Scientist: An exposed phenylalanine stands out on one helix of our target, the helicase ATP-binding domain of human chromodomain-helicase-DNA-binding protein 9. The target sequence is: LFNWYNRRNCILADEMGLGKTIQSITFLYEILLTGIRGPFLIIAPLSTIANWEREFRTWTDINVVVYHGSLISRQMIQQYEMYFRDSQGRIIRGAYRFQAIITTFEMILGGCGELNAIEWRCVIIDEAHRLKNKNCKLLEGLKLMNLEHKVLLTGTPLQNTVEELFSLLHFLEPL

The starting design, a 63-residue minibinder, is: MSLRERVVRGLGAAMADFLPRLRELARRYPDDPVRRDEEFPALMEGYEAAQIATLRREIAAAQ

The predicted pose of the binder on its target:
Amino acid sequence: LFNWYNRRNCILADEMGLGKTIQSITFLYEILLTGIRGPFLIIAPLSTIANWEREFRTWTDINVVVYHGSLISRQMIQQYEMYFRDSQGRIIRGAYRFQAIITTFEMILGGCGELNAIEWRCVIIDEAHRLKNKNCKLLEGLKLMNLEHKVLLTGTPLQNTVEELFSLLHFLEPL
Amino acid sequence: MSLRERVVRGLGAAMADFLPRLRELARRYPDDPVRRDEEFPALMEGYEAAQIATLRREIAAAQ
């Protein structure tokens, strides 16, 4: 049973100044190296997608797929990059060609049946402040997905204010 | 130390506790991926709880 609405949220802080992208990738890679399987989803602004892809390829040897763009582009990704298929072309259940998918907030906002059908071990949400508006379409889109754990990246370095800490606490314990 | 520095240190301590527990899970069940999958959520919940404890402690100290 998934209870992702109210639990299984965590945050990553950049304690070593390495950058939240590197910390997130290292976090996911540590999980994989211990033998816990993905898949992982990264939701990020379009402007940062290329950086995420580059950093994944720099720091890991996992297969990462960038999933966004035109319907035709996405269909090609689905056909050739996401799934193993049998001799009849049918998807082999329980196995993926990738360990991580990088996608955009735009894909989540518009609804994406392909991503909604996958059971995600962890989702990295870059610029998590985009979730603090309770009636936002982004939150509605996330509720359609199968997410075991949500990992939230702050949009800016932590500031020296109690108000920011209350915001983070509220996000970790919404109730 | 500043509020930010105390929070970052506390969150770092939570990660420093989490990673060895993750690796111990792999050592405990080297040939049992189902058992690893079953116990992983509890490790993540412990990590989340340590983060919450850090935030609550620093909020209380700042008030």
């Amino acid at each position: 049973l998934f209870n992702w609405y109210n639990r299984r949220n965590c945050i990553l802080a950049d304690e070593m100044g390495l950058g939240k992208t590197i910390q997130s990738i290292t976090f996911l890679y540590e999980i994989l190296l211990t033998g816990i399987r993905g898949p992982f989803l990264i939701i990020a602004p379009l402007s940062t997608i290329a950086n995420w892809e580059r950093e994944f390829r720099t720091w890991t040897d996992i297969n990462v797929v960038v999933y966004h763009g035109s319907l035709i582009s996405r269909q090609m990704i689905q056909q050739y990059e996401m799934y193993f298929r049998d001799s009849q072309g049918r998807i082999i259940r329980g196995a993926y060609r990738f360990q991580a998918i990088i996608t955009t907030f735009e894909m989540i906002l518009g609804g994406c049946g392909e991503l909604n059908a996958i059971e995600w071990r962890c989702v990295i949400i870059d610029e998590a402040h985009r979730l603090k508006n309770k009636n936002c379409k982004l939150l509605e889109g996330l509720k359609l997905m199968n997410l075991e754990h949500k990992v939230l990246l702050t949009g800016t370095p932590l500031q020296n204010t109690v108000e920011e800490l209350f915001s983070l606490l509220h996000f970790l314990e919404p109730l | 130390m500043s509020l930010r520095e105390r929070v970052v240190r506390g969150l770092g301590a939570a990660m420093a506790d989490f990673l060895p527990r993750l690796r111990e899970l792999a050592r405990r069940y080297p040939d049992d991926p189902v058992r690893r999958d079953e116990e992983f959520p509890a490790l993540m919940e412990g990590y989340e709880a340590a983060q919450i404890a850090t935030l609550r402690r620093e909020i209380a100290a700042a008030q």

Colleague: That phenylalanine is target F27, and both binder helices touch it. Every structure and binding effect we discuss is a computed prediction, with no laboratory measurement behind it.

Scientist: Take E48R, in the second helix. Binder E48 rests against target R8 and N9 and hydrogen-bonds to the N9 backbone. What is the predicted consequence for binding?

Colleague: Predicted binding is essentially unaltered, so the starting sequence remains our working design. The arginine gives up those contacts and hydrogen-bonds to the backbone of target L172. One polar contact may simply compensate for another.

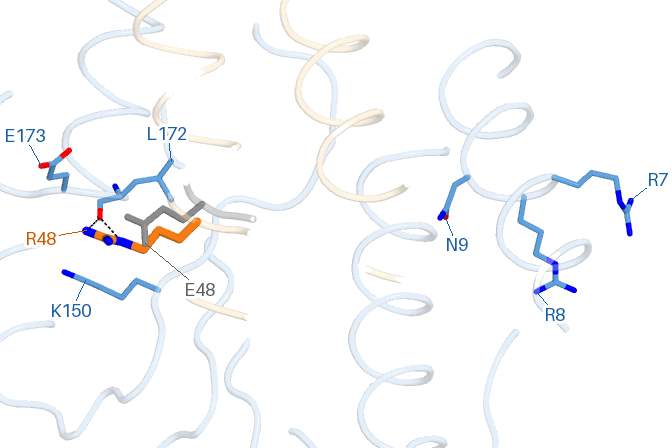
E48R near target R8, N9 and L172, with the old side chain gray, the new one orange and target residues blue. Dashes in these pictures mark polar contacts in a single prediction; a bond that most other predictions lack is treated as absent in the text.

Scientist: Now E48W, replacing the same glutamate, with G12P in the first helix, where the glycine grazes target E15. Is this mutant predicted to bind more tightly than the working design?

Colleague: No, it is predicted to bind far less tightly. The pose shifts, with the tryptophan against target H149 and L172 and the proline brushing Q23. Proline lacks the backbone hydrogen a helix needs, and tryptophan may be too bulky, but either could be responsible.

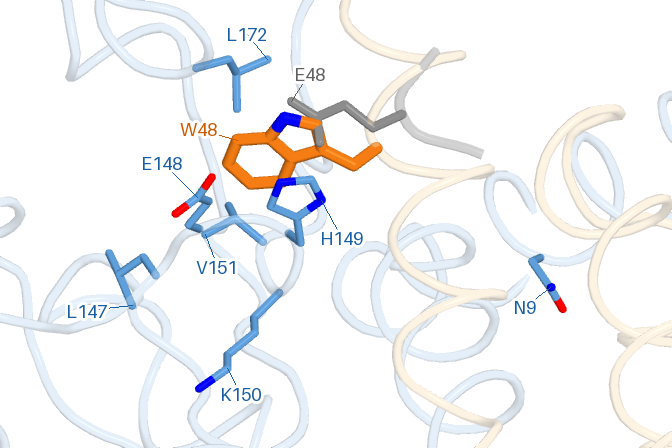
E48W among target N9, H149 and L172.

Scientist: Binder L3 touches target N160, T161, V162 and L165, and its backbone hydrogen-bonds to N160. How would you characterise the modelled outcome of L3I?

Colleague: Modelled binding is about unchanged, and we keep leucine. Isoleucine retains only the packing against target N160 and L165, which suggests the other contacts contribute little.

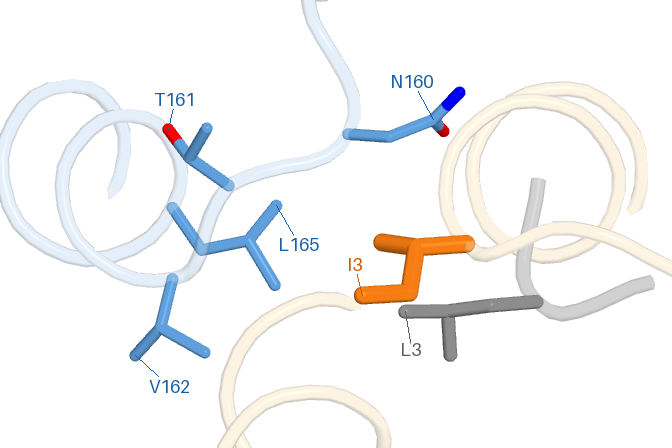
L3I beside target N160, T161, V162 and L165.

Scientist: In the second helix, binder R36 lies against target G35 and hydrogen-bonds to its backbone. Does R36Y improve predicted recognition?

Colleague: No, predicted recognition worsens. Tyrosine settles against target T34 and I36 without that bond, and the binder shifts, separating its Y47 from target C10. Arginine's flexible reach probably suits this loop's backbone better than a rigid ring.

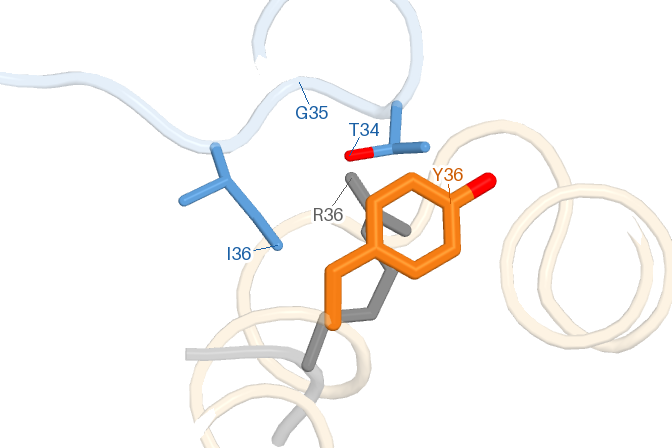
R36Y near target T34, G35 and I36.

Scientist: Consider R23Y with M44L. Binder R23 forms a salt bridge with target E30, while binder M44 sits against target F27 and H149. Is this mutant expected to bind less well than the working design?

Colleague: Yes, weaker binding is predicted. Tyrosine hydrogen-bonds to target E30 and touches T34, but cannot pair charges. Leucine only skims target C10, F27 and K150. Losing either the salt bridge or methionine's reach could account for it.

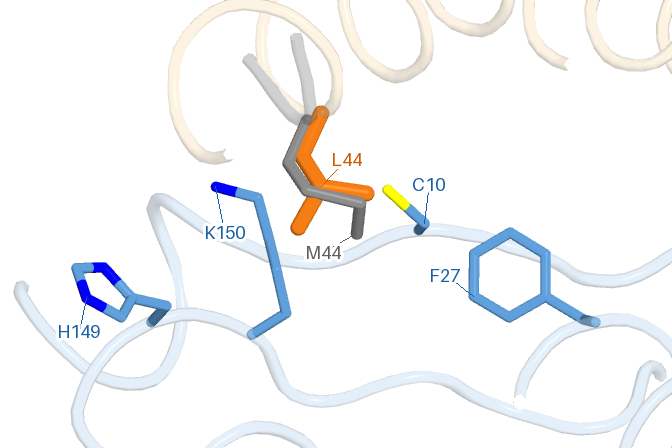
M44L among target C10, F27, H149 and K150.

Scientist: Next, R4Y and L25M, both in the first helix. Binder R4 touches target L158 and N160, with hydrogen bonds to each, and binder L25 just reaches target I36. Summarise the predicted effect.

Colleague: Enhanced binding is predicted, so this becomes the working design. Tyrosine lies against target P157, and methionine lightly touches T34 and I36. The pose shifts, bringing binder F18 onto target I31 and giving binder D37 hydrogen bonds with target R37 and R121. Aromatic rings pack well on proline, but the benefit could come from either mutation or the repositioning.

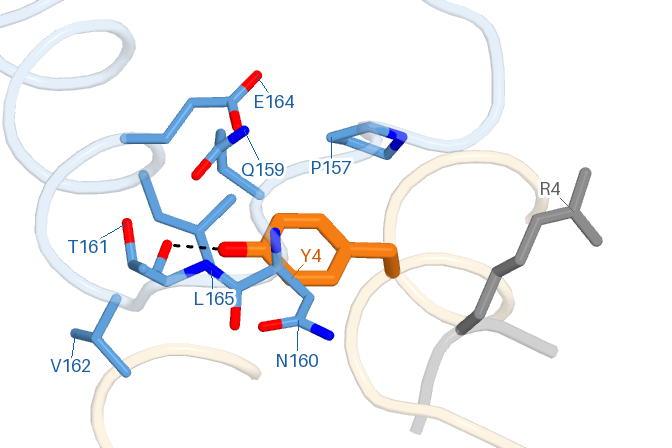
R4Y near target P157, N160 and L165.

Scientist: Near the end of the second helix, binder I59 nestles against target V162, L165 and F166. Is I59W expected to bind more tightly?

Colleague: No, it is expected to bind less tightly. Tryptophan keeps those partners and adds target L169, but binder I52 loses L169 and binder V7 loses target L165. The large ring seems to crowd out its neighbours.

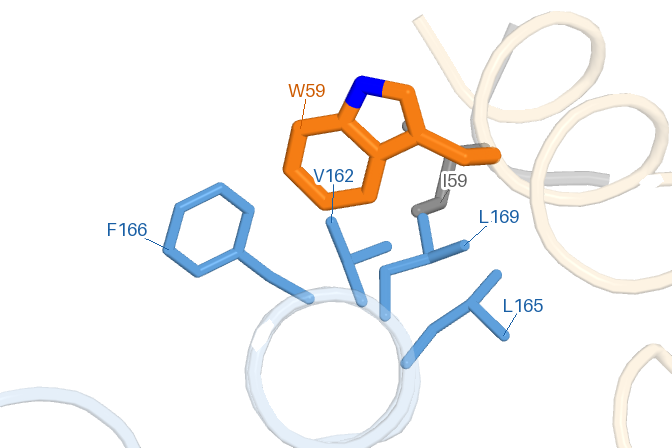
I59W against target V162, L165, F166 and L169.

Scientist: Binder M15, in the first helix, rests on target F27. What is the computed outcome of M15T?

Colleague: Computed binding improves, and we carry the mutation forward. Threonine makes only glancing contact with target I11, L12 and F27, so its own packing hardly explains the gain. The pose shifts, bringing binder V8 against target A13 and E15, and binder M25 against target I36. Perhaps the smaller side chain lets the helix settle better.

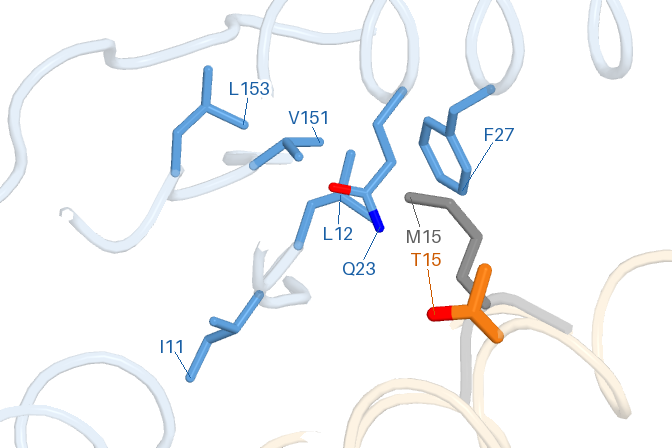
M15T near target I11, L12 and F27.

Scientist: What about L22Q with F40W? Binder L22 touches target I31 and T34, and binder F40 sits among target I31, I36, R121 and H149. Does modelled recognition improve?

Colleague: No, modelled recognition worsens sharply, despite new hydrogen bonds from glutamine to the target E30 backbone and from tryptophan to target H149. Tryptophan loses target R121, and binder M25 and M44 also lose contacts. Extra polarity or extra bulk may disturb the hydrophobic patch around target I31.

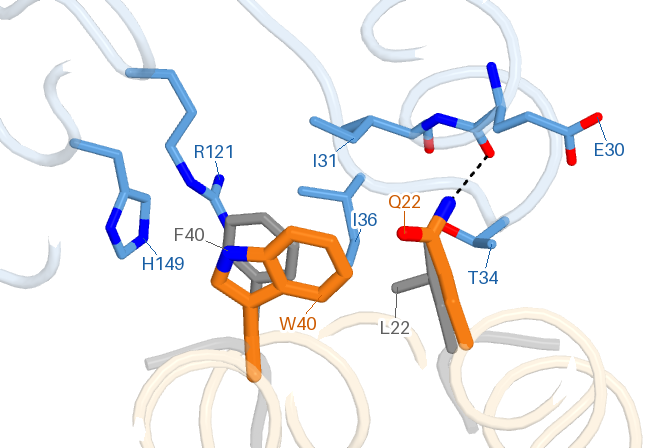
F40W and L22Q around target E30, I31, T34, I36, R121 and H149.

Scientist: Then L19F with E48A. Binder L19 touches target E30. Binder E48 now contacts target R8, N9 and L172, with a salt bridge to R8 and a hydrogen bond to the N9 backbone. Should we expect this mutant to bind less well?

Colleague: No, better binding is expected, and both mutations join the working design. Phenylalanine keeps target E30 and adds F27, while alanine barely reaches target R7, R8, N9 and L172. Ring-on-ring packing may drive the gain, though neither mutation is isolated. The glutamate's polar contacts look dispensable, as E48R also suggests.

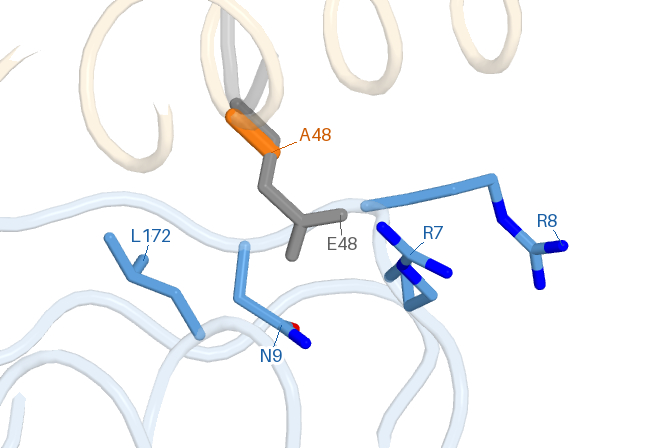
E48A near target R7, R8, N9 and L172.

Scientist: Binder E58, in the second helix, only brushes target L165. What does the prediction make of E58D?

Colleague: Predicted binding is essentially unaltered, so glutamate stays. Aspartate has the same charge and the same faint contact, and this peripheral position probably contributes little.

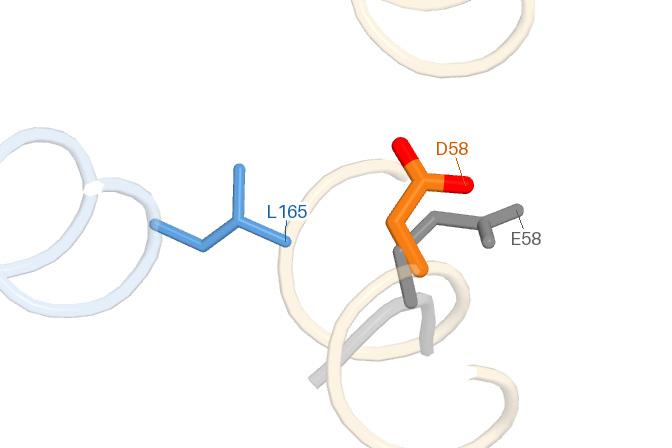
E58D beside target L165.

Scientist: Y47T and I59D both alter the second helix. Binder Y47 covers target C10 and F27, and binder I59 now meets target L165 and F166. Is the modelled binding tighter?

Colleague: No, it is predicted to be much weaker. Threonine loses target F27 and scarcely touches C10, while aspartate keeps only F166. Removing an aromatic ring and placing a charge on a hydrophobic patch are both plausible costs, and we cannot separate them.

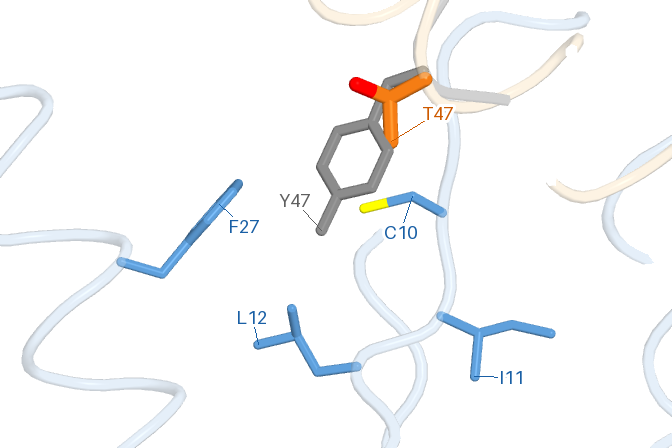
Y47T near target C10, I11, L12 and F27.

Scientist: In the first helix, binder F19 lies against target F27 and E30, and binder L22 against target I31 and T34. How would you describe the predicted outcome of F19N with L22P?

Colleague: Predicted binding is severely impaired. Asparagine finds no stable partner, and proline retains only target T34. The pair strips hydrophobic cover from target F27 and I31, and proline may also distort the helix.

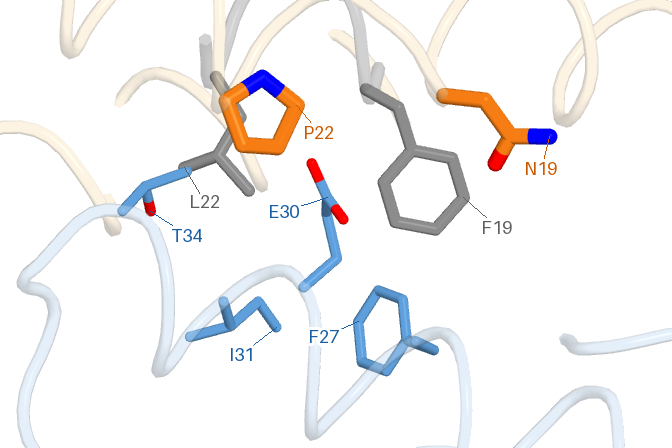
L22P and F19N near target F27, E30, I31 and T34.

Scientist: Now F40Q alone, replacing the binder ring that sits among target I31, I36, R121 and H149. Is recognition predicted to improve?

Colleague: No, it is predicted to become far worse. The mutant has no reliable modelled placement, so I cannot describe its contacts. I infer that the phenyl ring is an anchor that a flexible, polar amide cannot replace.

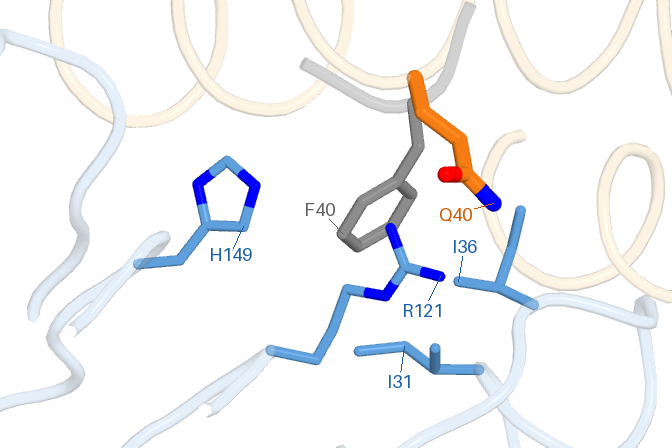
F40Q, overlaid on the earlier design's pose, with target I31, I36, R121 and H149.

Scientist: With binder I59 against target L165 and F166, is I59M expected to bind less well than the working design?

Colleague: No, comparable binding is expected, and isoleucine stays. Methionine keeps both partners and adds target L169. It is hydrophobic and flexible, so it probably fits without the crowding that tryptophan appears to cause.

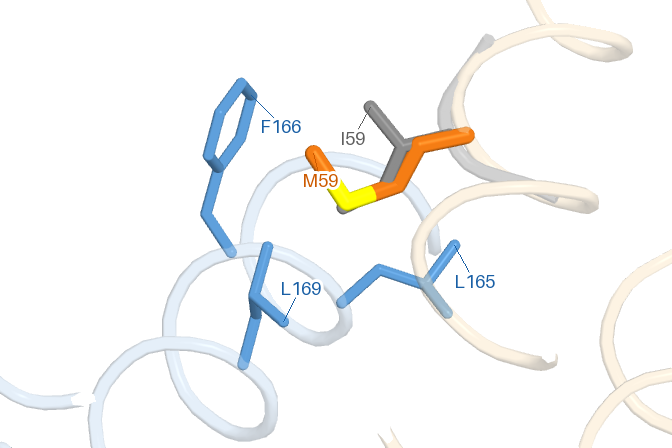
I59M against target L165, F166 and L169.

Scientist: Take D37Q with F40Y. Binder D37 forms salt bridges with target R37 and R121, beside binder F40 on target I31, I36, R121 and H149. What is the computed consequence?

Colleague: Computed binding is reduced. Tyrosine keeps the ring's partners and adds a hydrogen bond to target H149. Glutamine touches target I36 and hydrogen-bonds to R121 and the G35 backbone. Neutral bonds may not repay the lost salt bridges, or the hydroxyl may fit poorly. As in the mutant containing F40W, binder M25 and M44 lose contacts.

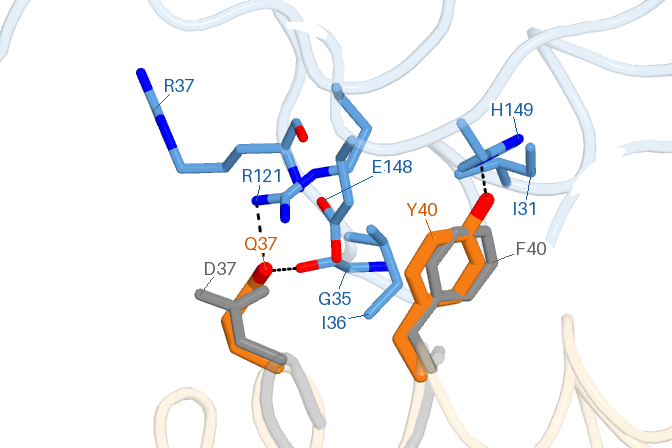
F40Y and D37Q among target I31, G35, I36, R37, R121 and H149.

Scientist: P41V and A62L are both in the second helix. Binder P41 skims target R8 and H149, and binder A62 skims target V162. Is this mutant predicted to bind more tightly?

Colleague: No, it is predicted to bind less tightly. Valine packs against target R8 and leucine against V162, but binder F40 loses target R121, and binder Y47 loses target C10 and F27. Added contact at the edges may come at the expense of central packing.

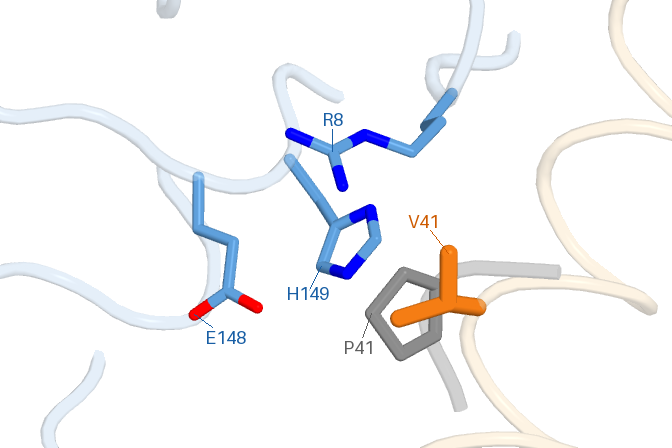
P41V near target R8, E148 and H149.

Scientist: Which design comes out best overall?

Colleague: The one carrying R4Y, M15T, L19F, L25M and E48A. It is predicted to bind far better than the start, with a confidently modelled interface. Its sequence is: MSLYERVVRGLGAATADFFPRLREMARRYPDDPVRRDEEFPALMEGYAAAQIATLRREIAAAQ

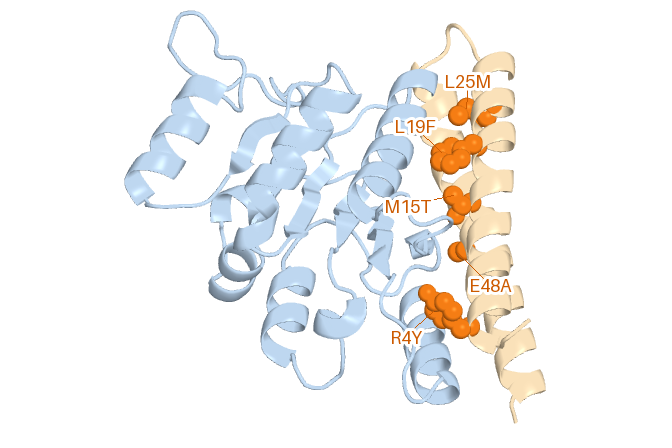
The final complex, with the target pale blue, the binder pale orange and side chains that differ from the start as orange spheres.

Scientist: So what does this target want from a binder?

Colleague: The predictions favor a broad hydrophobic face. The clearest anchor is phenylalanine at binder position 40, against target I31, I36, R121 and H149. In the best design, aromatic binder residues F18, F19 and Y47 surround target F27, with binder L22 on target I31 and binder M44 reaching target C10 and H149. Binder position 59 suits a medium hydrophobic side chain, isoleucine or methionine, beside target L165 and F166. Small threonine is favored at binder position 15, whereas tyrosine at 4, methionine at 25 and alanine at 48 have support only from paired mutations.

The favored designs also keep arginine at binder position 36, and pair binder R23 with target E30 and binder D37 with target R37 and R121. The predictions argue against glutamine at binder position 40 and tryptophan at 59. Less certainly, they discourage prolines within the first helix, polar replacements at the other hydrophobic contacts, and trading those salt bridges for neutral hydrogen bonds.